User: The target is RNA pyrophosphohydrolase from Alphaproteobacteria.

Target sequence: MPNKNLYRPNVGIVIFNSDKKIWCGKRIDVKTKDAWQLPQGGIDHDETALQAAIREAYEETGIKSIKNIYSINEWIKYELPTSIAKSKWNGKFIGQMQKWFLFYFYGNDDEINININNQAEFSEWKWELDTNIQDNVTKFRKNVYKKVFKKFNKIIKNFS

Starting minibinder: MTELEKLVEEYKKAKQQAKENRGGPNFEEKAKNKNDARLKAIKVGREVLSDKEYEDFSDQVFLK

Structure prediction before any mutation:
Amino acid sequence: MPNKNLYRPNVGIVIFNSDKKIWCGKRIDVKTKDAWQLPQGGIDHDETALQAAIREAYEETGIKSIKNIYSINEWIKYELPTSIAKSKWNGKFIGQMQKWFLFYFYGNDDEINININNQAEFSEWKWELDTNIQDNVTKFRKNVYKKVFKKFNKIIKNFS
Amino acid sequence: MTELEKLVEEYKKAKQQAKENRGGPNFEEKAKNKNDARLKAIKVGREVLSDKEYEDFSDQVFLK
């Protein structure tokens, strides 16, 4: 029987600042509602999950001035809608499995650049409340974001 | 094949070429081609699809 990876390995990224707000970006491709999301991306076969998280953070936000504060030990899985699952990655996956990282941003907002290498994923960015991010994310990500912030919120709140 | 389907294929090709050239001397050119193709597909998709159809389309094509 072929060995199947049903879930695509992925990282999710929560970056918070000194005001304890969360970096989120507005996807260029998403039209009107709930275009705002956290940075994320696939893990290449030649990198660790932490390496992928640092790479994706830079590629999507321009941010390098981050300190890894915490990570969720388990993979968090979610299924994609069937139409997306069939169309993405040659239909190899039914969903994604994500390793989530919490980073503190110690730089200045001047560092933020969503146009790195002319590969803009986002058209806008902001520092936002975690509750607003959770309320406005797409349906198939809502449970993931809820689990993630449930684990990260106390750490963020107590960060000094 | 519709115009939108052709644009999506062009985007997929350009995306693959940018990925293959990461870290190389041609990367900035390939990344620009990917972004240009993406913006064309977004524009035409928004013009020809209903809001609901476009929502599904954008996730099918552009989800990371």

Model: Every structure, gain, loss and neutral effect described here is computed rather than measured.

User: The first trial is R38K, in helix 2. Binder Arg38 forms a salt bridge with target Glu121 and a hydrogen bond to the backbone of target Ala120. What happens?

Model: Predicted affinity increases, so this becomes the template, the design that further edits build on. Lys38 keeps the salt bridge without the hydrogen bond, and binder Leu39 now meets target Ile28. The shorter side chain may let the helix settle differently.

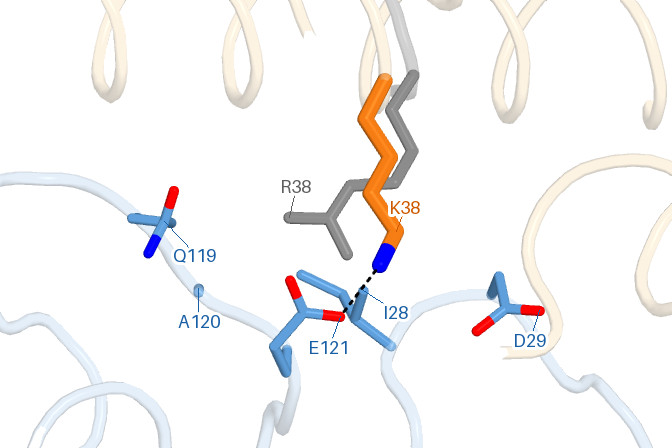
R38K near target Ala120 and Glu121, with the old side chain gray, the new one orange and target residues blue. Dashes in these pictures mark polar contacts in a single prediction; some don't hold up in repeat predictions, and the text doesn't count them.

User: Binder Phe62, in helix 3, rests against target Asp29. What does F62A do?

Model: It is predicted to destabilize the complex greatly, and Phe62 stays. No reliable binding arrangement emerges. Removing the ring plausibly leaves a gap beside the target loop.

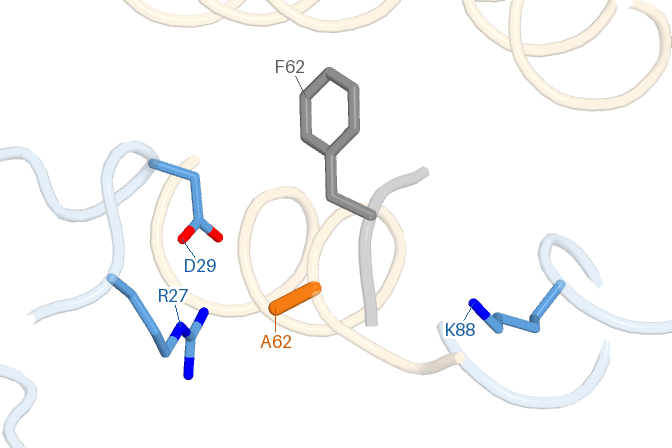
F62A with target Arg27, Asp29 and Lys88.

User: What about A31E/F62Y/K64R? Binder Ala31 touches target Gln119, and Phe62 touches target Asp29. Binder Lys64 pairs with target Glu56 and Glu60, while its backbone bonds to target Gln40 and Gln96.

Model: This variant is far less likely to bind, by the model, and is dropped. Its placement is uncertain, and this trial alone cannot apportion the loss among the edits.

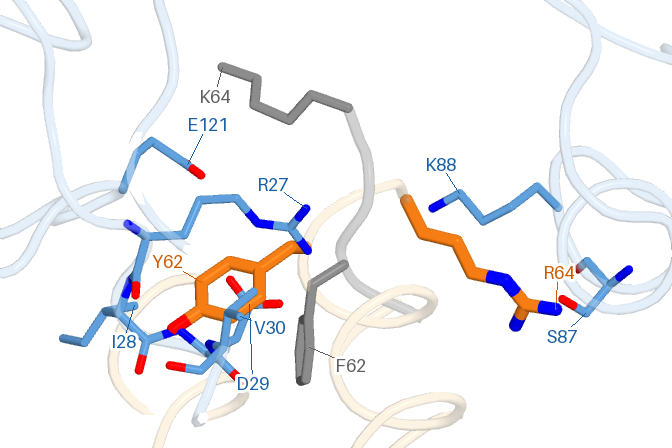
K64R and F62Y laid onto the earlier pose, near target Asp29, Lys88 and Glu121.

User: Binder Lys32, in helix 2, only grazes target Asn117 and Asn118. How does K32R fare?

Model: Predicted affinity is essentially unchanged, and the template stands. Arg32 is just as peripheral, so swapping positive side chains probably matters little here.

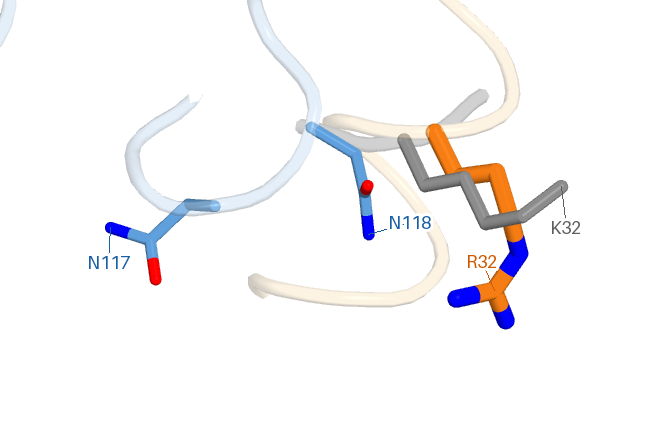
K32R beside target Asn117 and Asn118.

User: And F62Y alone, changing the ring that lies against target Asp29?

Model: It is expected to be a much weaker binder and is set aside. The model finds no dependable pose. With alanine also disfavored, the site seems to need a bulky nonpolar group without an added hydroxyl. This edit could be enough to explain the triple variant's loss.

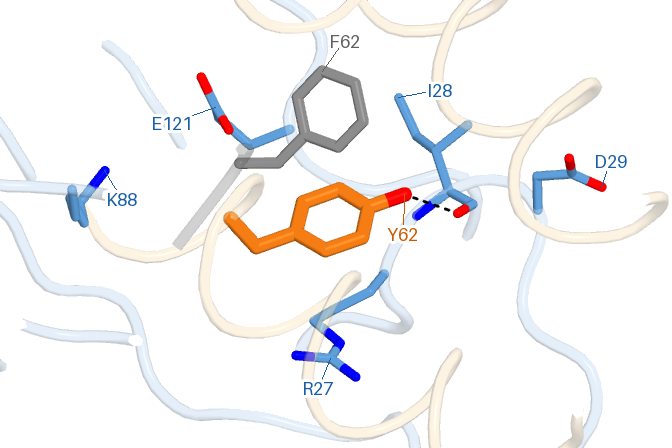
F62Y among target Arg27, Ile28 and Asp29.

User: Next is D59L, in helix 3. Binder Asp59 makes a salt bridge with target Arg27 and touches target Ile84, while sitting near the target's negative Asp29.

Model: The edit is predicted to strengthen binding and joins the template. Leu59 lies against target Ile84 and Phe140, and binder Asp56 also reaches Ile84. Hydrophobic contact and relief from charge repulsion probably outweigh the lost salt bridge.

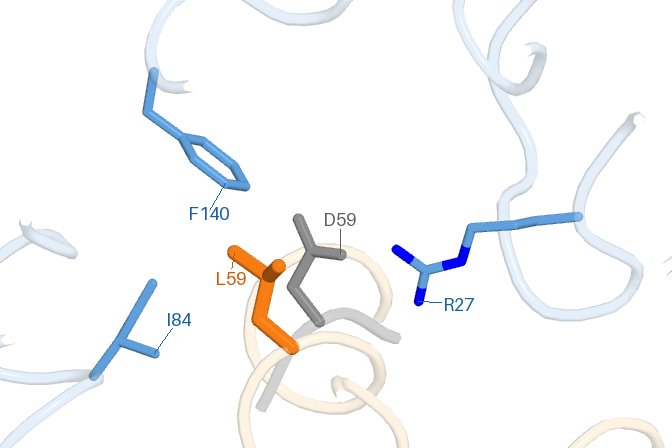
D59L with target Arg27, Ile84 and Phe140.

User: In this template, binder Ala31 in helix 2 touches target Asn117. What comes of A31S?

Model: Binding is predicted to stay about the same, so Ala31 remains. Ser31 hydrogen-bonds to target Gln119, which may only repay the cost of taking its hydroxyl out of water.

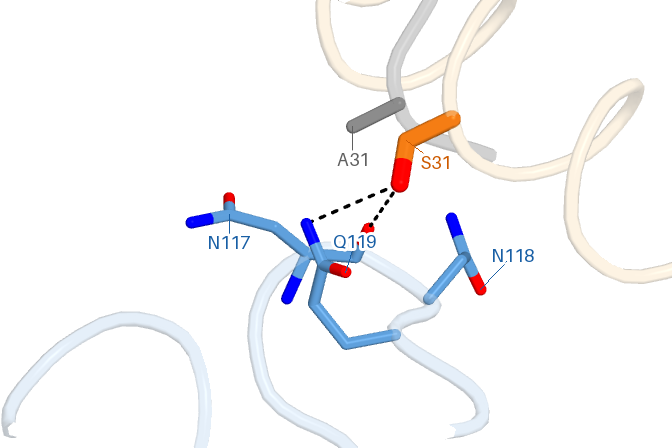
A31S beside target Asn117, Asn118 and Gln119.

User: How about F27Y/E55R/Q60K? In helix 2, binder Phe27 brushes target Glu59 and Asn117. In helix 3, Glu55 has no lasting partner, while Gln60 touches target Ile84 and Ser87 and makes a backbone hydrogen bond to target Lys88.

Model: Together they are predicted to stabilize the complex, and all enter the template. Tyr27 leans on target Asn117 and bonds to target Gln119, which binder Lys34 now bonds to as well. Arg55 gains a salt bridge with target Asp34 and hydrogen bonds to target Thr32 and Thr138. Lys60 keeps the glutamine's contacts. The added polar links may explain the gain, but no single edit can be credited.

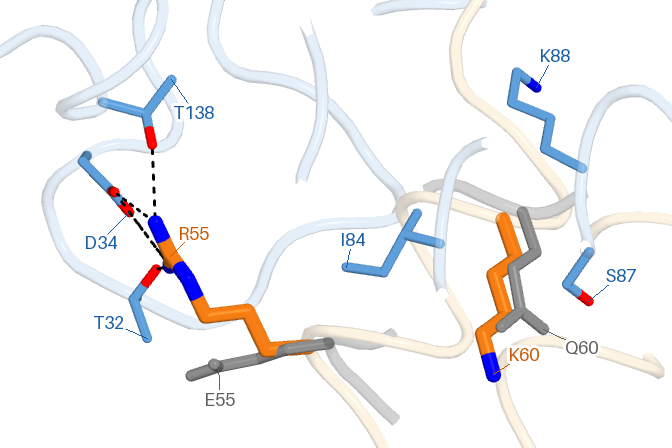
Q60K and E55R with target Thr32, Asp34, Ile84, Ser87 and Thr138.

User: Binder Leu63, in the tail, contacts target Leu80 and Lys88, with a backbone hydrogen bond to the latter. What does L63I change?

Model: Predicted affinity decreases, and Leu63 is retained. Ile63 keeps those contacts and adds target Phe140, while binder Lys60 shifts from target Ile84 toward Lys88. Branching nearer the backbone may disturb the local fit.

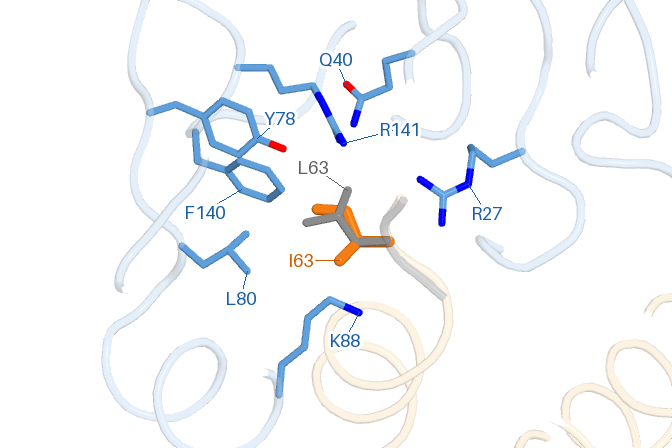
L63I among target Leu80, Lys88 and Phe140.

User: Binder Val61, in helix 3, only skims target Lys88. What follows from V61D?

Model: It is predicted to weaken binding sharply and is discarded. Asp61 finds no steady partner, and binder Tyr27, Glu28 and Ala31 lose contacts with target Asn117 or Gln119. Local contacts do not explain so large a loss; valine may support the binder's own fold.

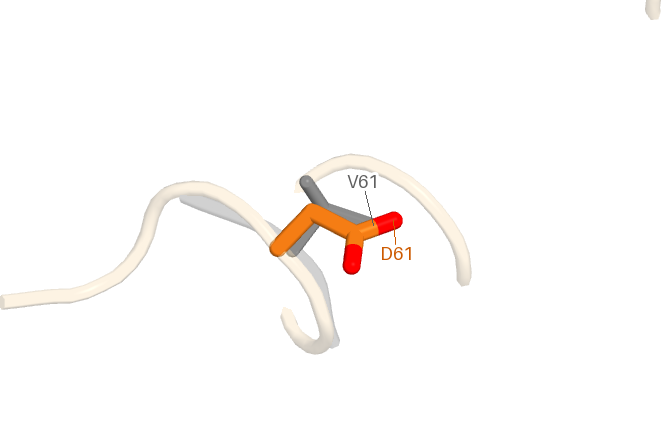
V61D, with no target residue near enough to draw.

User: What about K60F? Binder Lys60 lies along target Ile84 and Ser87, with a backbone bond to target Lys88.

Model: By the model, this variant is less likely to bind, so Lys60 stays. Phe60 adds contacts with target Leu80, Trp89 and Asn90, but the backbone bond disappears, as do binder Arg55's bonds to target Thr32 and Thr138. The ring may pull the binder away from its other anchors.

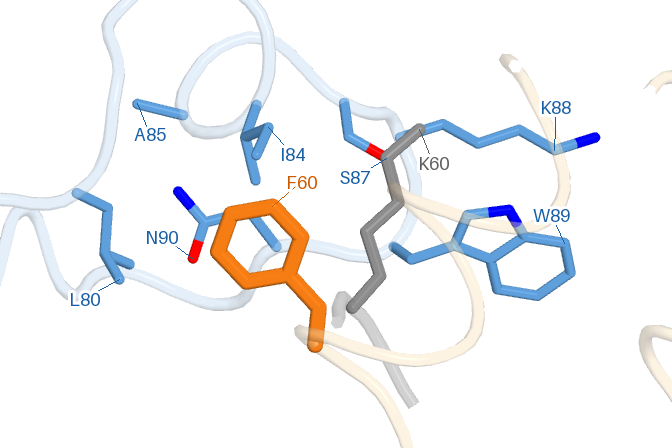
K60F with target Leu80, Ile84, Ser87, Trp89 and Asn90.

User: Binder Glu28, in helix 2, sits against target Asn117. How does E28Y do?

Model: A weaker binder is expected, and the template is unchanged. Tyr28 touches the same residue, while distant binder Arg55 loses its bond to target Thr138. The contacts offer no clear cause.

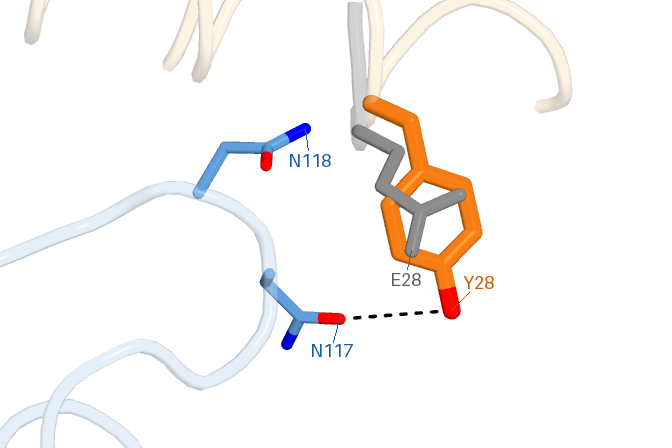
E28Y beside target Asn117 and Asn118.

User: Next is Y27W/D56K/F62D. Binder Tyr27 engages target Asn117 and Gln119, Asp56 touches target Ile84, and Phe62 meets target Asp29.

Model: Predicted affinity decreases steeply, and none is kept. The binder cannot be placed reliably. Putting a negative charge beside target Asp29 is a plausible cause, given the sensitivity of binder position 62, but the edits are not separated.

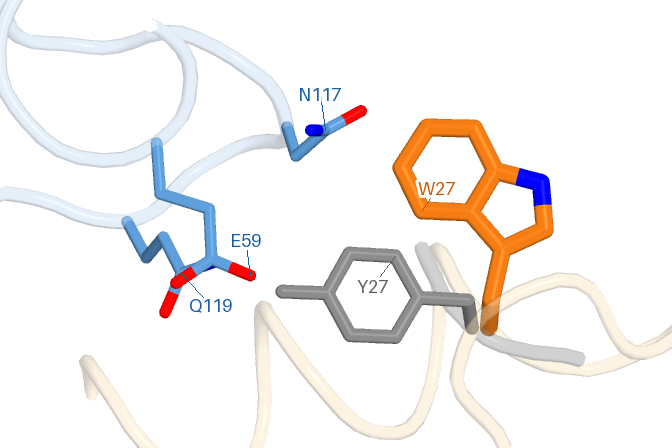
Y27W laid onto the earlier pose, with target Glu59, Asn117 and Gln119.

User: And E28G/R46I/S58H? Binder Glu28 touches target Asn117, Arg46 in helix 2 bonds to the backbone of target Ile28, and Ser58 in helix 3 bonds to both backbone and side chain of target Asp29.

Model: The set is predicted to destabilize the complex severely and is left out. No trustworthy pose results. Glycine might loosen the helix, isoleucine cannot replace arginine's hydrogen bond, and histidine might crowd the target loop, though their shares are unknown.

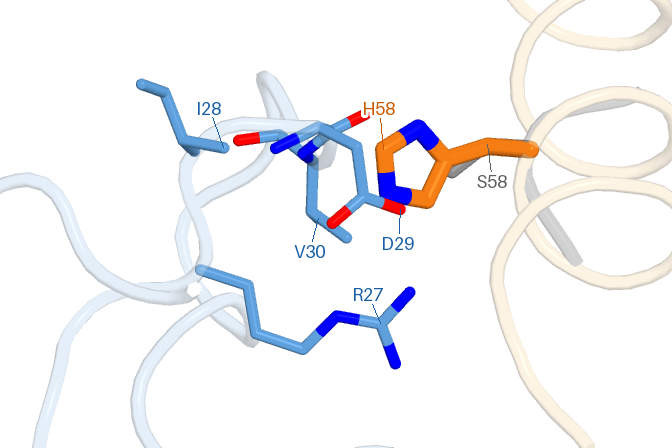
S58H laid onto the earlier pose, near target Ile28, Asp29 and Val30.

User: Binder Asn35, in helix 2, touches target Gln119 and bonds to the backbone of target Ala120. What does N35R bring?

Model: It is predicted to weaken binding, so Asn35 remains. Arg35 touches target Asn118 and Ala120 without that bond, and binder Glu28 and Ala31 lose contacts with the same loop. The longer side chain probably disrupts a close fit.

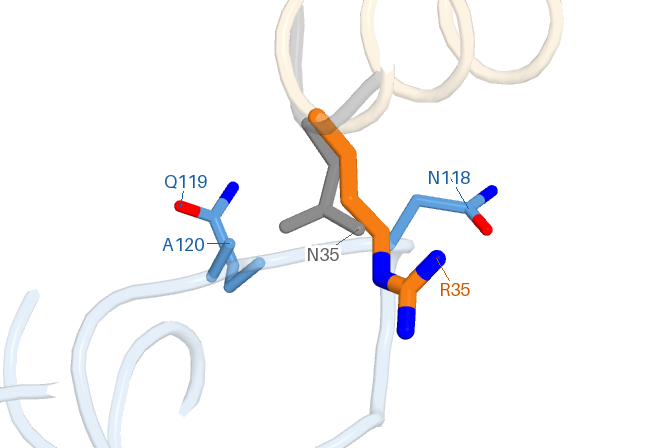
N35R with target Asn118, Gln119 and Ala120.

User: What of R22H? Arg22, in a binder loop, forms salt bridges with target Asp44 and Glu59 while lying against the target's positive Arg55.

Model: Binding becomes less likely, by the model, and the edit is dropped. His22 only hydrogen-bonds to target Glu59, and binder Lys19 also loses its bridge to target Asp44. Shorter and mostly neutral, histidine seems a poorer match for this acidic patch.

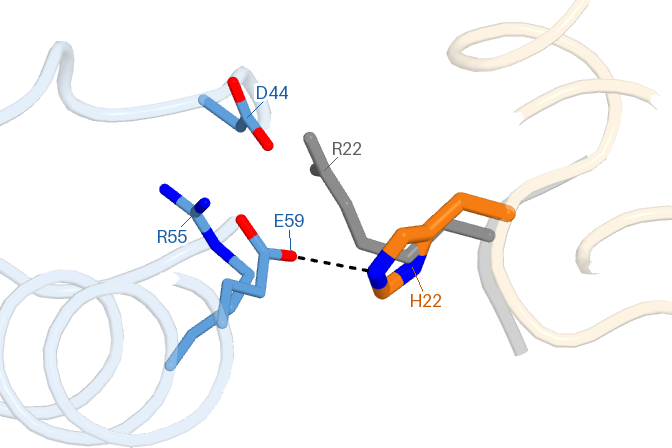
R22H with target Asp44, Arg55 and Glu59.

User: Binder Ala31 now rests against target Gln119. How does A31N turn out?

Model: It is expected to be a weaker binder, so alanine stays. Asn31 bonds to the backbone of target Asn117, but binder Tyr27 and Lys34 lose their bonds to target Gln119. Since serine is tolerated, size may be the limit.

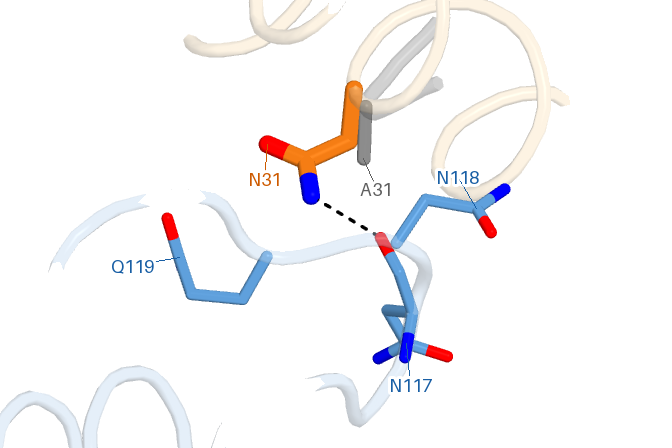
A31N beside target Asn117, Asn118 and Gln119.

User: Binder Asp51, in helix 3, forms a salt bridge with target Lys31. What does D51E do?

Model: Predicted affinity holds roughly level, and the template keeps Asp51. Glu51 loses the bridge and merely brushes target Thr32, suggesting that this charge pair contributes little.

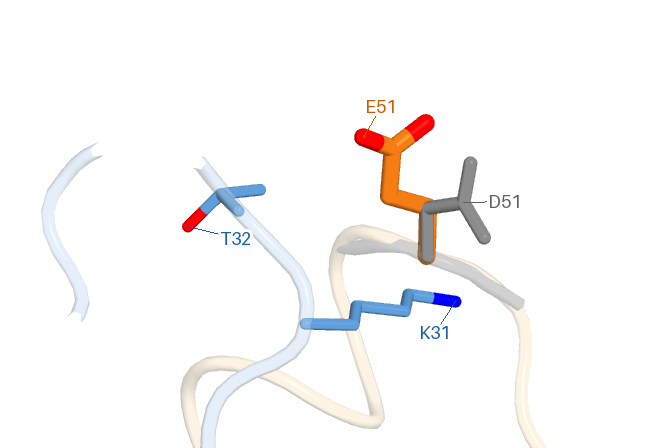
D51E near target Lys31 and Thr32.

User: Which design comes out best?

Model: The template carrying F27Y/R38K/E55R/D59L/Q60K, which is expected to be a much stronger binder than the starting design.

Its sequence: MTELEKLVEEYKKAKQQAKENRGGPNYEEKAKNKNDAKLKAIKVGREVLSDKEYRDFSLKVFLK

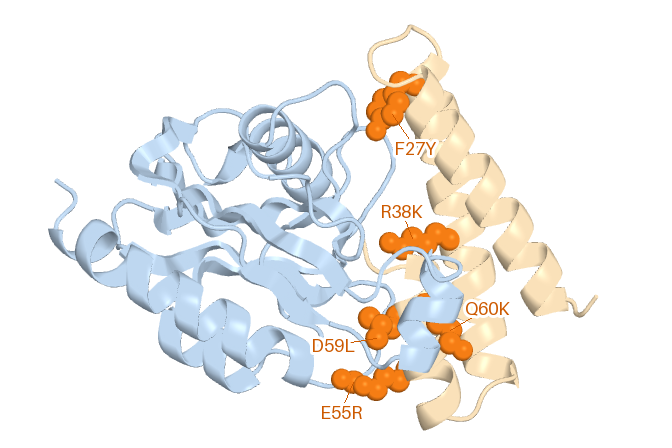
The final complex, with the target pale blue, the binder pale orange and changed side chains as orange spheres.

User: What does this target want from a binder?

Model: In the binder's helix 3 and tail, the predictions favor well-fitted nonpolar side chains: Phe62 against target Asp29, Leu59 against target Ile84 and Phe140, and Leu63 beside target Leu80. They also favor keeping Val61, despite its scant target contact.

Positive residues are favored opposite acidic sites: Arg22 by target Asp44 and Glu59, and Lys38 by target Glu121. Arg55 by target Asp34 and Lys64 by target Glu56 and Glu60 fit this pattern, though neither is edited alone. Along the target's Asn117 to Ala120 loop, the favored binder has Glu28, a small residue at 31, and hydrogen bonds from Asn35 and Tyr27, the latter supported only as part of a group.

The predictions argue against replacing binder Phe62, placing aspartate at 61, or adding bulk at 28, 31, 35 or 60. Added contacts tend not to help when they displace existing hydrogen bonds.